User: The target is an SRPBCC family protein from Euryarchaeota archaeon: MIRLQMEDVFPLSLEGLWELLHAHMDEGGLHEIHPSVLRGRLVREGGTVEYMGRTFPREKVVERAYRIGGRSVTTTWNYRIEPPDRYAYDVTFPNGSTIRFDNRYASAAGGTLVKTTAEISLKRIPPFVARWVVRRSLDRSDREDLAYSKRQIRS

The starting minibinder is: MKKKRLNFIFFKQIHLIEYLAGLDKKTMEKIFEAMEEEMKEELGDKFDDDIKKLFKELKDEMSSIYN

Predicted complex (target, then binder):
Amino acid sequence: MIRLQMEDVFPLSLEGLWELLHAHMDEGGLHEIHPSVLRGRLVREGGTVEYMGRTFPREKVVERAYRIGGRSVTTTWNYRIEPPDRYAYDVTFPNGSTIRFDNRYASAAGGTLVKTTAEISLKRIPPFVARWVVRRSLDRSDREDLAYSKRQIRS
Amino acid sequence: MKKKRLNFIFFKQIHLIEYLAGLDKKTMEKIFEAMEEEMKEELGDKFDDDIKKLFKELKDEMSSIYN
């Protein structure tokens, strides 16, 4: 298992962050911003919690497919939703590999402090190989994040 | 504009999931090629034919887990 810890201060108030999360909790929300993620299918929900006059499920299971080249890869997302301070989920891949994100939030100067723990378990892959897989993913993500930021400031 | 803010907050998470969903034999072979290059730089002359053979066997085994 590979564990990553990340933190950032996002320029959204804690309430603003949860309004955004609530607005995009439906099964199509990720597809609207990442078209390679196909619209999801709600499998089940459990429990409720009230926050800011909004109702959130405590638990939610969604199937989502990724379109990768000419094929589709179906994943299962299992959410734990605990406003205002926690939004966690795991993703299970067809071969039984998993990744878990545990996002923790707190109000901070300039917005919301986000602390994330990611735990990655690649089935039948030893940890030293798994670290290289994760390293290459993060290197690609950093390049794309920079490109995205440049597009945002070019107005 | 909500789309851009949500993407900004979860950008690395979504891309990591996408990368893992896209793992295939070709991608694993490329990862092993990168690992081999770093091993050669680190070991120099100690990266001999026996180590190359073991590395190729590991590469083939791990890559065969994926399509």

Reply: All structures and binding effects discussed here are computed predictions, not experimental findings.

User: For the first step, summarise the binding consequence of Phe8Lys + Phe11Arg in the binder.

Reply: Enhanced binding is predicted, and this becomes the baseline. In binder helix 1, Phe11 lies against target Ser141, Glu144 and Asp145, whereas Arg11 forms a salt bridge with Asp145. Lys8 gives up packing on target Phe10 and only grazes Asp8 and Asp145. Positive charge plausibly suits this acidic patch, though neither substitution is tested alone.

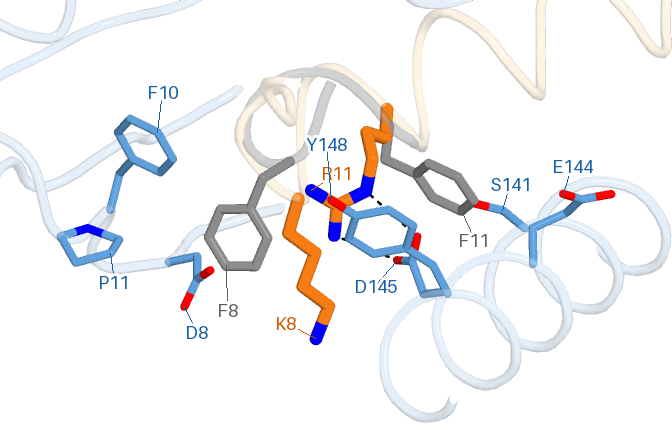
Phe8Lys + Phe11Arg near target Asp8, Phe10 and Asp145, with old side chains grey, new ones orange and target residues blue. Each close-up shows one of several predicted models, with close polar atoms joined by dashes; the text follows the consensus of the predictions, so the two can differ.

User: How would you describe the impact of Glu18Val + Glu38Asp?

Reply: Negligible, the predictions suggest, so the baseline stays. Val18 replaces hydrogen bonds to target His34 and Ser36 with packing on His34, and still meets target Tyr66. In binder helix 2, the shorter Asp38 keeps target Trp132 but loses the salt bridge to Arg135. New packing may offset the lost polar contacts.

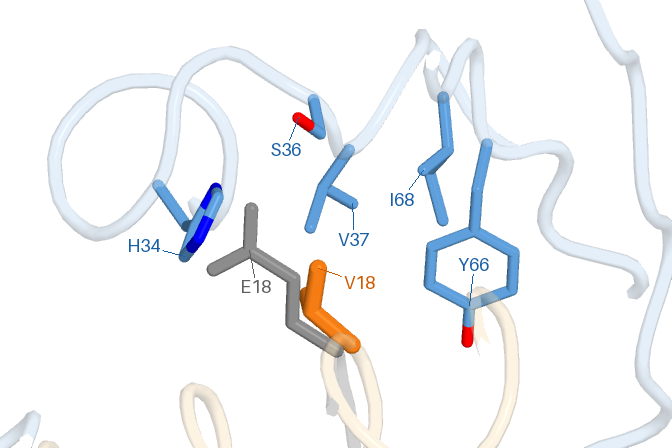
Glu18Val beside target His34, Ser36 and Tyr66.

User: Is complex formation favoured or disfavoured by Ile9Thr + Glu38Pro?

Reply: Neither; predicted binding is about the same, and the baseline holds. Thr9 retains isoleucine's contacts with target Met6 and Glu7, drops Asp8 and Val114, and hydrogen-bonds to Thr116. Pro38 still touches target Trp132 without bridging to Arg135, again suggesting that bridge is dispensable.

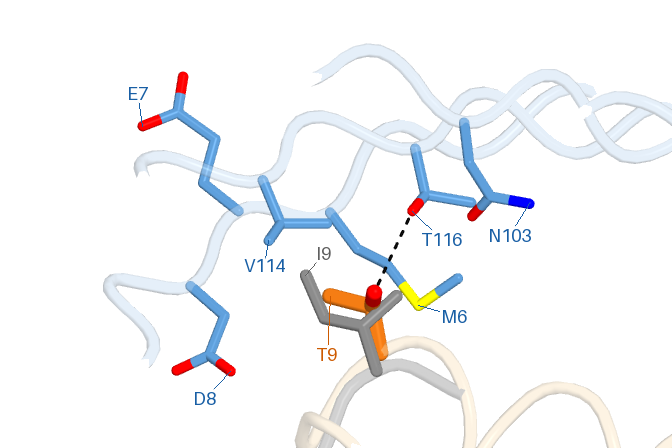
Ile9Thr among target Met6, Glu7 and Thr116.

User: What is the binding consequence of His15Gln + Tyr19Ser?

Reply: Reduced binding is predicted, so neither is kept. His15 hydrogen-bonds to target Ser141, which Gln15 hardly reaches. Tyr19 covers Val133, Arg136, Ser137 and Arg140 on a target helix, a surface the small serine largely vacates. Either loss could be responsible.

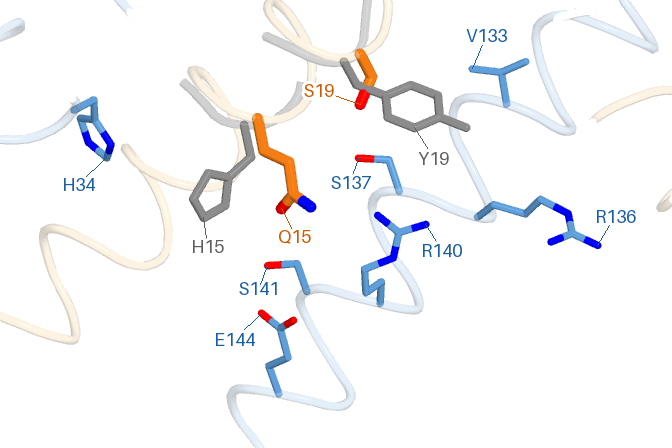
His15Gln + Tyr19Ser along target Val133, Arg136, Ser137 and Ser141.

User: What impact does Ile9Ala + Tyr66Asn have?

Reply: Strongly negative in the predictions, leaving the baseline unchanged. Ile9 nestles among target Met6, Glu7, Asp8, Val114 and Thr116, while alanine merely brushes Asp8. Near the binder's end, Asn66 replaces tyrosine's faint contacts with target Asn95 and Ile125 with a backbone hydrogen bond to Asn95. The lost packing is the visible cost, but either substitution may contribute.

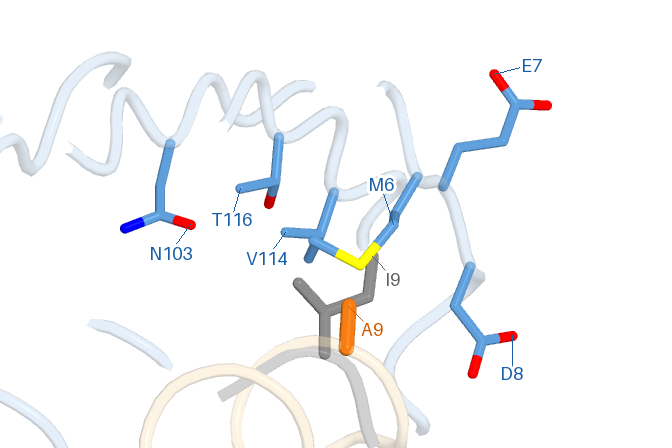
Ile9Ala facing target Met6, Asp8, Val114 and Thr116.

User: Does Lys4His + His15Asn favour or disfavour the complex?

Reply: It is predicted to favour it, and both substitutions join the baseline. In the binder's opening loop, Lys4 rests on target Leu20, whereas His4 hydrogen-bonds to Asp145 and packs against Tyr148. Binder Lys3 also gains a salt bridge to target Glu144. Asn15 preserves the hydrogen bond to target Ser141, so better loop anchoring is a plausible explanation, although this step does not isolate it.

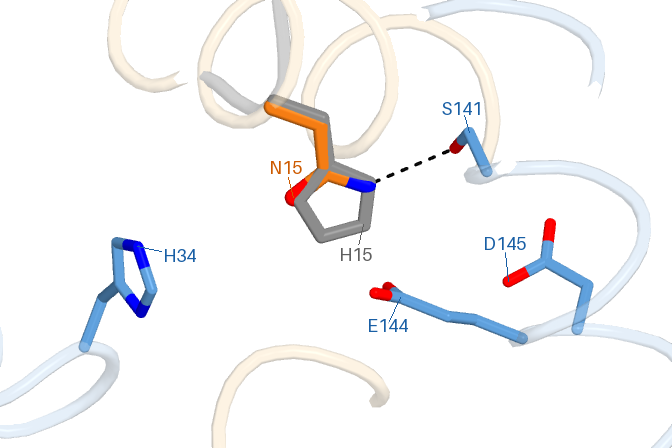
His15Asn near target Ser141, Glu144 and Asp145.

User: Summarise what Arg5Glu + Ile31Val does to binding.

Reply: Essentially unaltered binding is expected, and the baseline stands. Binder position 5 only skims the target with either charge. Val31 meets the same target residues as isoleucine, Trp132, Val133 and Arg136, so a slightly smaller hydrophobic side chain appears sufficient.

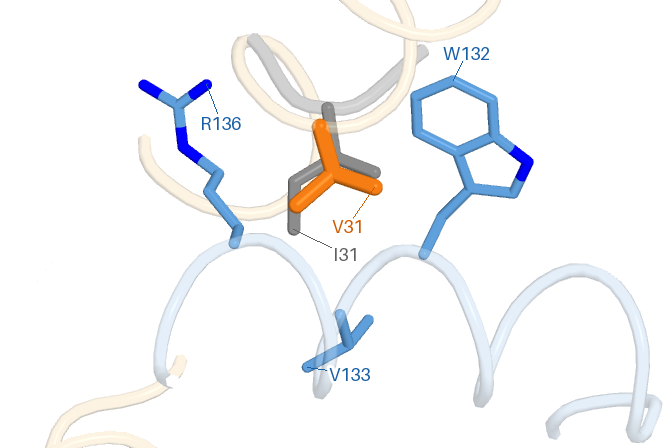
Ile31Val against target Trp132, Val133 and Arg136.

User: How would you describe the effect of Glu18Arg + Glu38Gln?

Reply: Negative, as modelled, so the pair is dropped. Arg18 keeps target Tyr66 but loses the hydrogen bonds to His34 and Ser36. Gln38 turns the salt bridge with target Arg135 into a hydrogen bond, and binder His4 loses its bond to target Asp145. Since Val18 is tolerated without hydrogen bonds, arginine's size or charge, or the disturbed loop, may matter more.

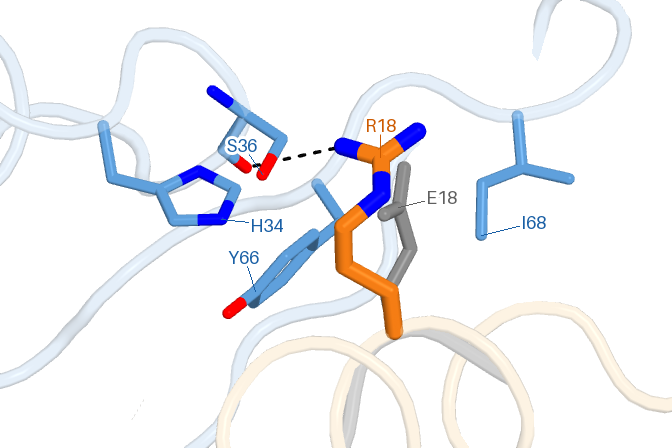
Glu18Arg beside target His34, Ser36 and Tyr66.

User: Is complex formation favoured or disfavoured by Arg11Gln + Met35Tyr?

Reply: Strongly disfavoured, by prediction, and the baseline remains. Gln11 loses the salt bridge to target Asp145 and finds no lasting partner. The binder's Lys3 and His4 also lose their links to target Glu144, Asp145 and Tyr148. Tyr35 contacts target Phe128 and Trp132 as methionine does, which points towards position 11 without proving it.

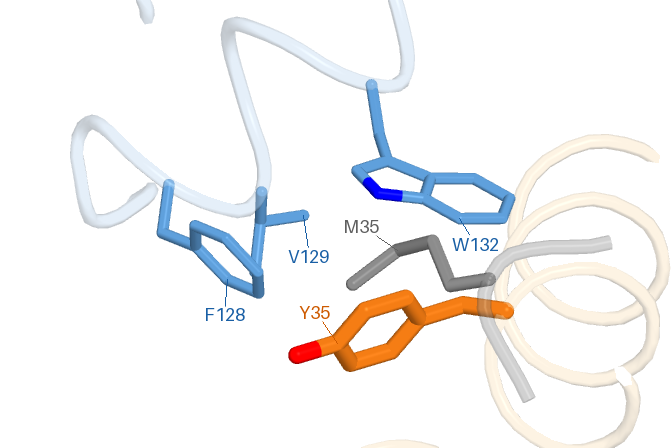
Met35Tyr next to target Phe128, Val129 and Trp132.

User: What does Lys12Arg + Tyr66Leu mean for binding?

Reply: Reduced binding is computed, so neither carries forward. Arg12 retains lysine's packing on target Leu138 and its salt bridge to Asp142. Binder Leu66 makes no stable contact, but the tyrosine it replaces is scarcely engaged either. The contacts do not explain this drop.

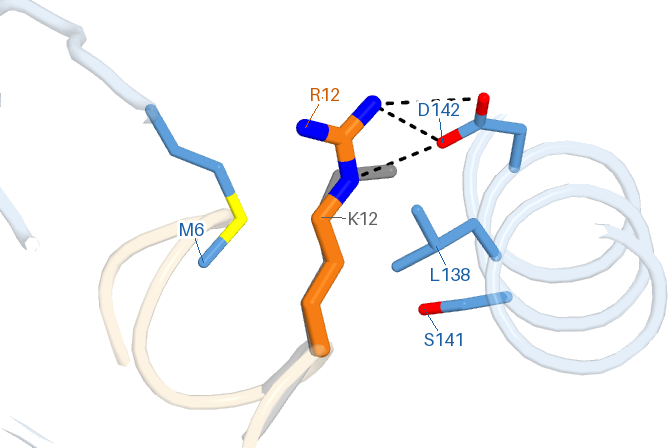
Lys12Arg near target Leu138 and Asp142.

User: What is the impact of Ile14Tyr + Ile17Thr?

Reply: Most likely negligible, going by the predictions, and the baseline is retained. Tyr14 keeps target Leu30 and exchanges His34 for Ile33 and Trp77. Thr17 holds target Tyr66, Trp77 and Val91 but loses Phe93 and Phe101. Added packing, including some from binder Phe10, may compensate.

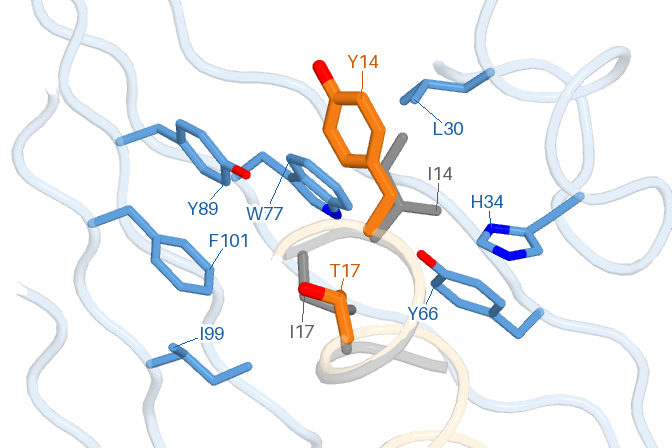
Ile14Tyr + Ile17Thr among target Leu30, Tyr66, Trp77 and Phe101.

User: Does Lys3Leu + Phe32Leu favour or disfavour association?

Reply: It disfavours predicted association and is not adopted. Lys3 has a backbone hydrogen bond with target Ile33 and a salt bridge to Glu144. Leu3 lies on target Leu20 instead, and binder His4 loses its bond to target Asp145. Leu32 preserves the contact with target Val129, making the rearranged loop the likelier cause.

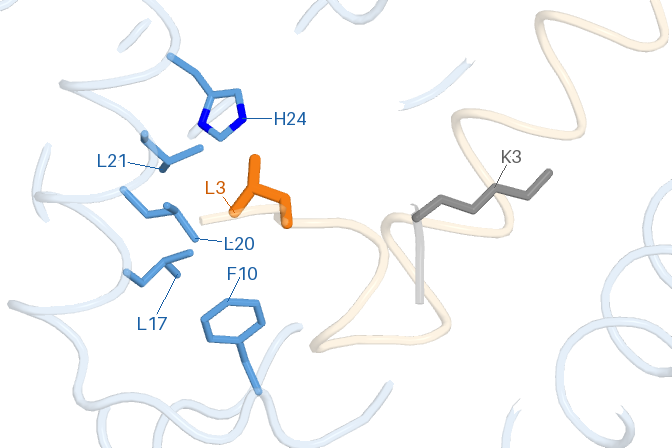
Lys3Leu near target Leu20 and His24, with the old binder laid onto the new pose.

User: Summarise the binding consequence of Asn7Glu + Ile9Ala.

Reply: Reduced binding is expected, so the baseline stays. Binder residue 7 moves from target Phe10 to Ile33, and Ala9 leaves isoleucine's site around target Met6, Val114 and Thr116 for target Phe10. Binder Lys3 and His4 lose their bonds to target Glu144 and Asp145. The whole segment seems to shift, and either substitution could drive that.

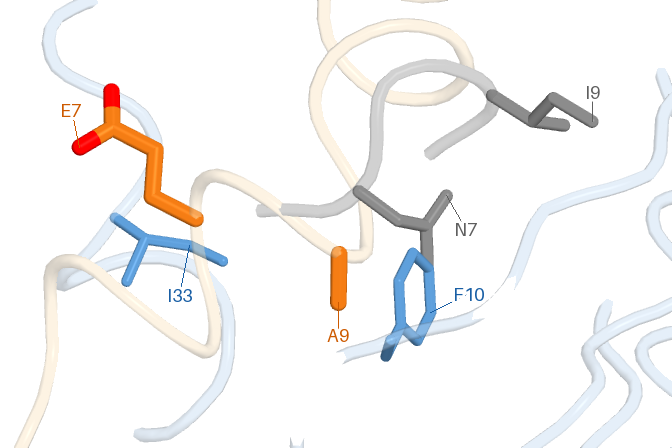
Asn7Glu + Ile9Ala near target Phe10 and Ile33, with the old binder superimposed on the new pose.

User: How would you describe the impact of Lys12His + Glu18Trp?

Reply: Strongly negative in the predictions, and neither is kept. In the baseline, Lys12 pairs with target Asp142, and Glu18 hydrogen-bonds to target His34 and Ser36. The variant cannot be placed reliably, so its contacts are unknown. Lost charge at 12 and excess bulk at 18 are only possible explanations.

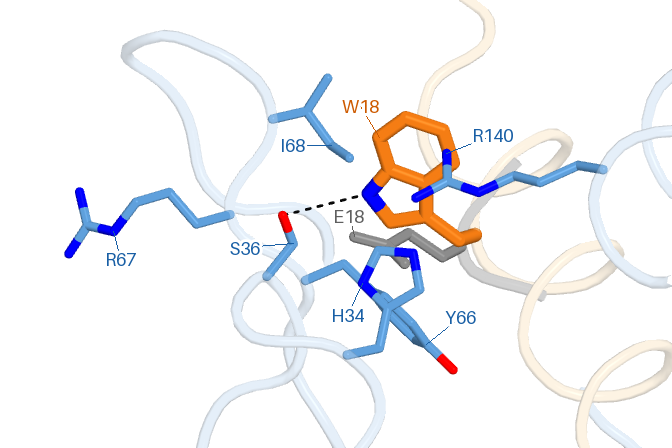
Glu18Trp with target His34, Ser36 and Tyr66.

User: Is the complex favoured or disfavoured by Leu23Trp + Met35Arg?

Reply: Strongly disfavoured, as modelled, so the baseline holds. Trp23, in the loop after binder helix 1, still touches target Val133. Arg35 keeps target Trp132 but loses Phe128, while binder Ala21, Met28 and Glu38 lose packing on target Phe93, Val133 and Trp132, respectively. Added bulk, charge or both may unsettle this hydrophobic face.

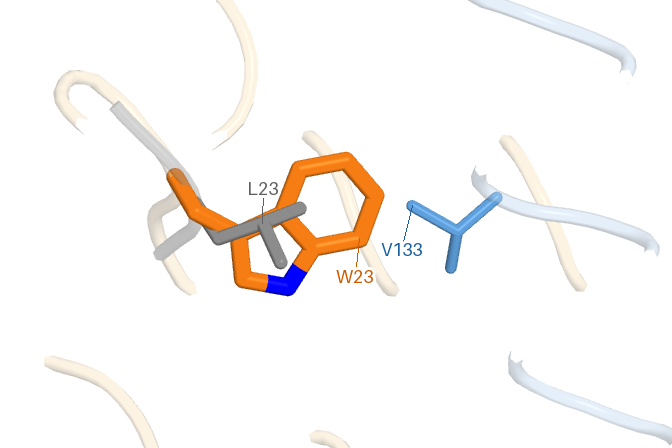
Leu23Trp against target Val133.

User: What is the binding consequence of Ile9Val + Tyr66Asn?

Reply: Greatly reduced binding is predicted, and the pair is set aside. Val9 keeps all of isoleucine's target partners except Asp8, Asn66 has no persistent contact, and binder Ile17 loses target Phe93. These small changes hardly explain so large a drop. Every step replacing binder Tyr66 fares worse, hinting at a role the contacts miss, but it is never changed alone.

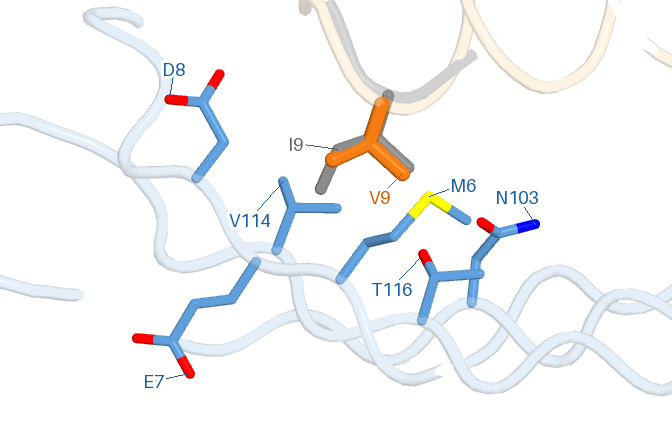
Ile9Val among target Met6, Glu7, Val114 and Thr116.

User: Which design is best overall?

Reply: The baseline carrying Lys4His + Phe8Lys + Phe11Arg + His15Asn, which has a confidently modelled interface and is predicted to bind far better than the start: MKKHRLNKIFRKQINLIEYLAGLDKKTMEKIFEAMEEEMKEELGDKFDDDIKKLFKELKDEMSSIYN

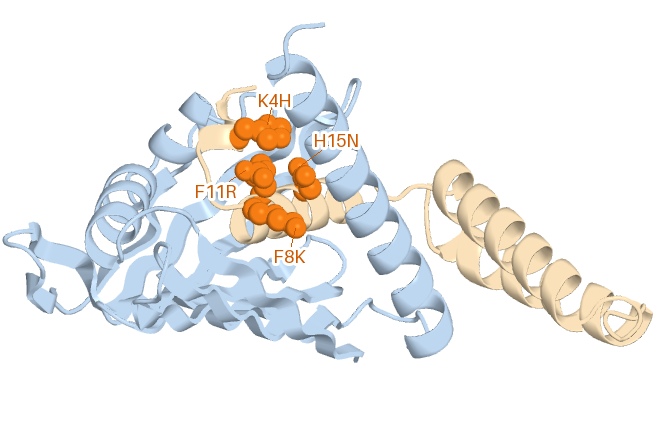
The final complex, with the target pale blue, the binder pale orange and the side chains of Lys4His + Phe8Lys + Phe11Arg + His15Asn as orange spheres.

User: What does this target want from a binder?

Reply: The predictions favour positive or hydrogen-bonding side chains along the target's acidic helix: binder Lys3, Arg11 and Lys12 pair with target Glu144, Asp145 and Asp142, while binder His4 and Asn15 bond to target Asp145 and Ser141.

They also favour extensive packing, with a branched side chain at binder position 9 on the target's strands, and binder Tyr19, Leu23, Ile31, Phe32 and Met35 along the target helix bearing Phe128, Trp132 and Val133. Binder Ile17 sits in a largely aromatic pocket. Binder Gln13 hydrogen-bonds to target Tyr89 and Asn103, and binder Leu16, Leu20 and Ala21 add hydrophobic contacts, though these four are never varied. Binder positions 5 and 38 appear tolerant.

Because substitutions come in pairs, the cautions are tentative. The predictions argue against removing the binder's positive charge at 3, 11 or 12, very small residues at 9 or 19, bulky ones at 18 or 23, charge at 35, and replacing its Tyr66.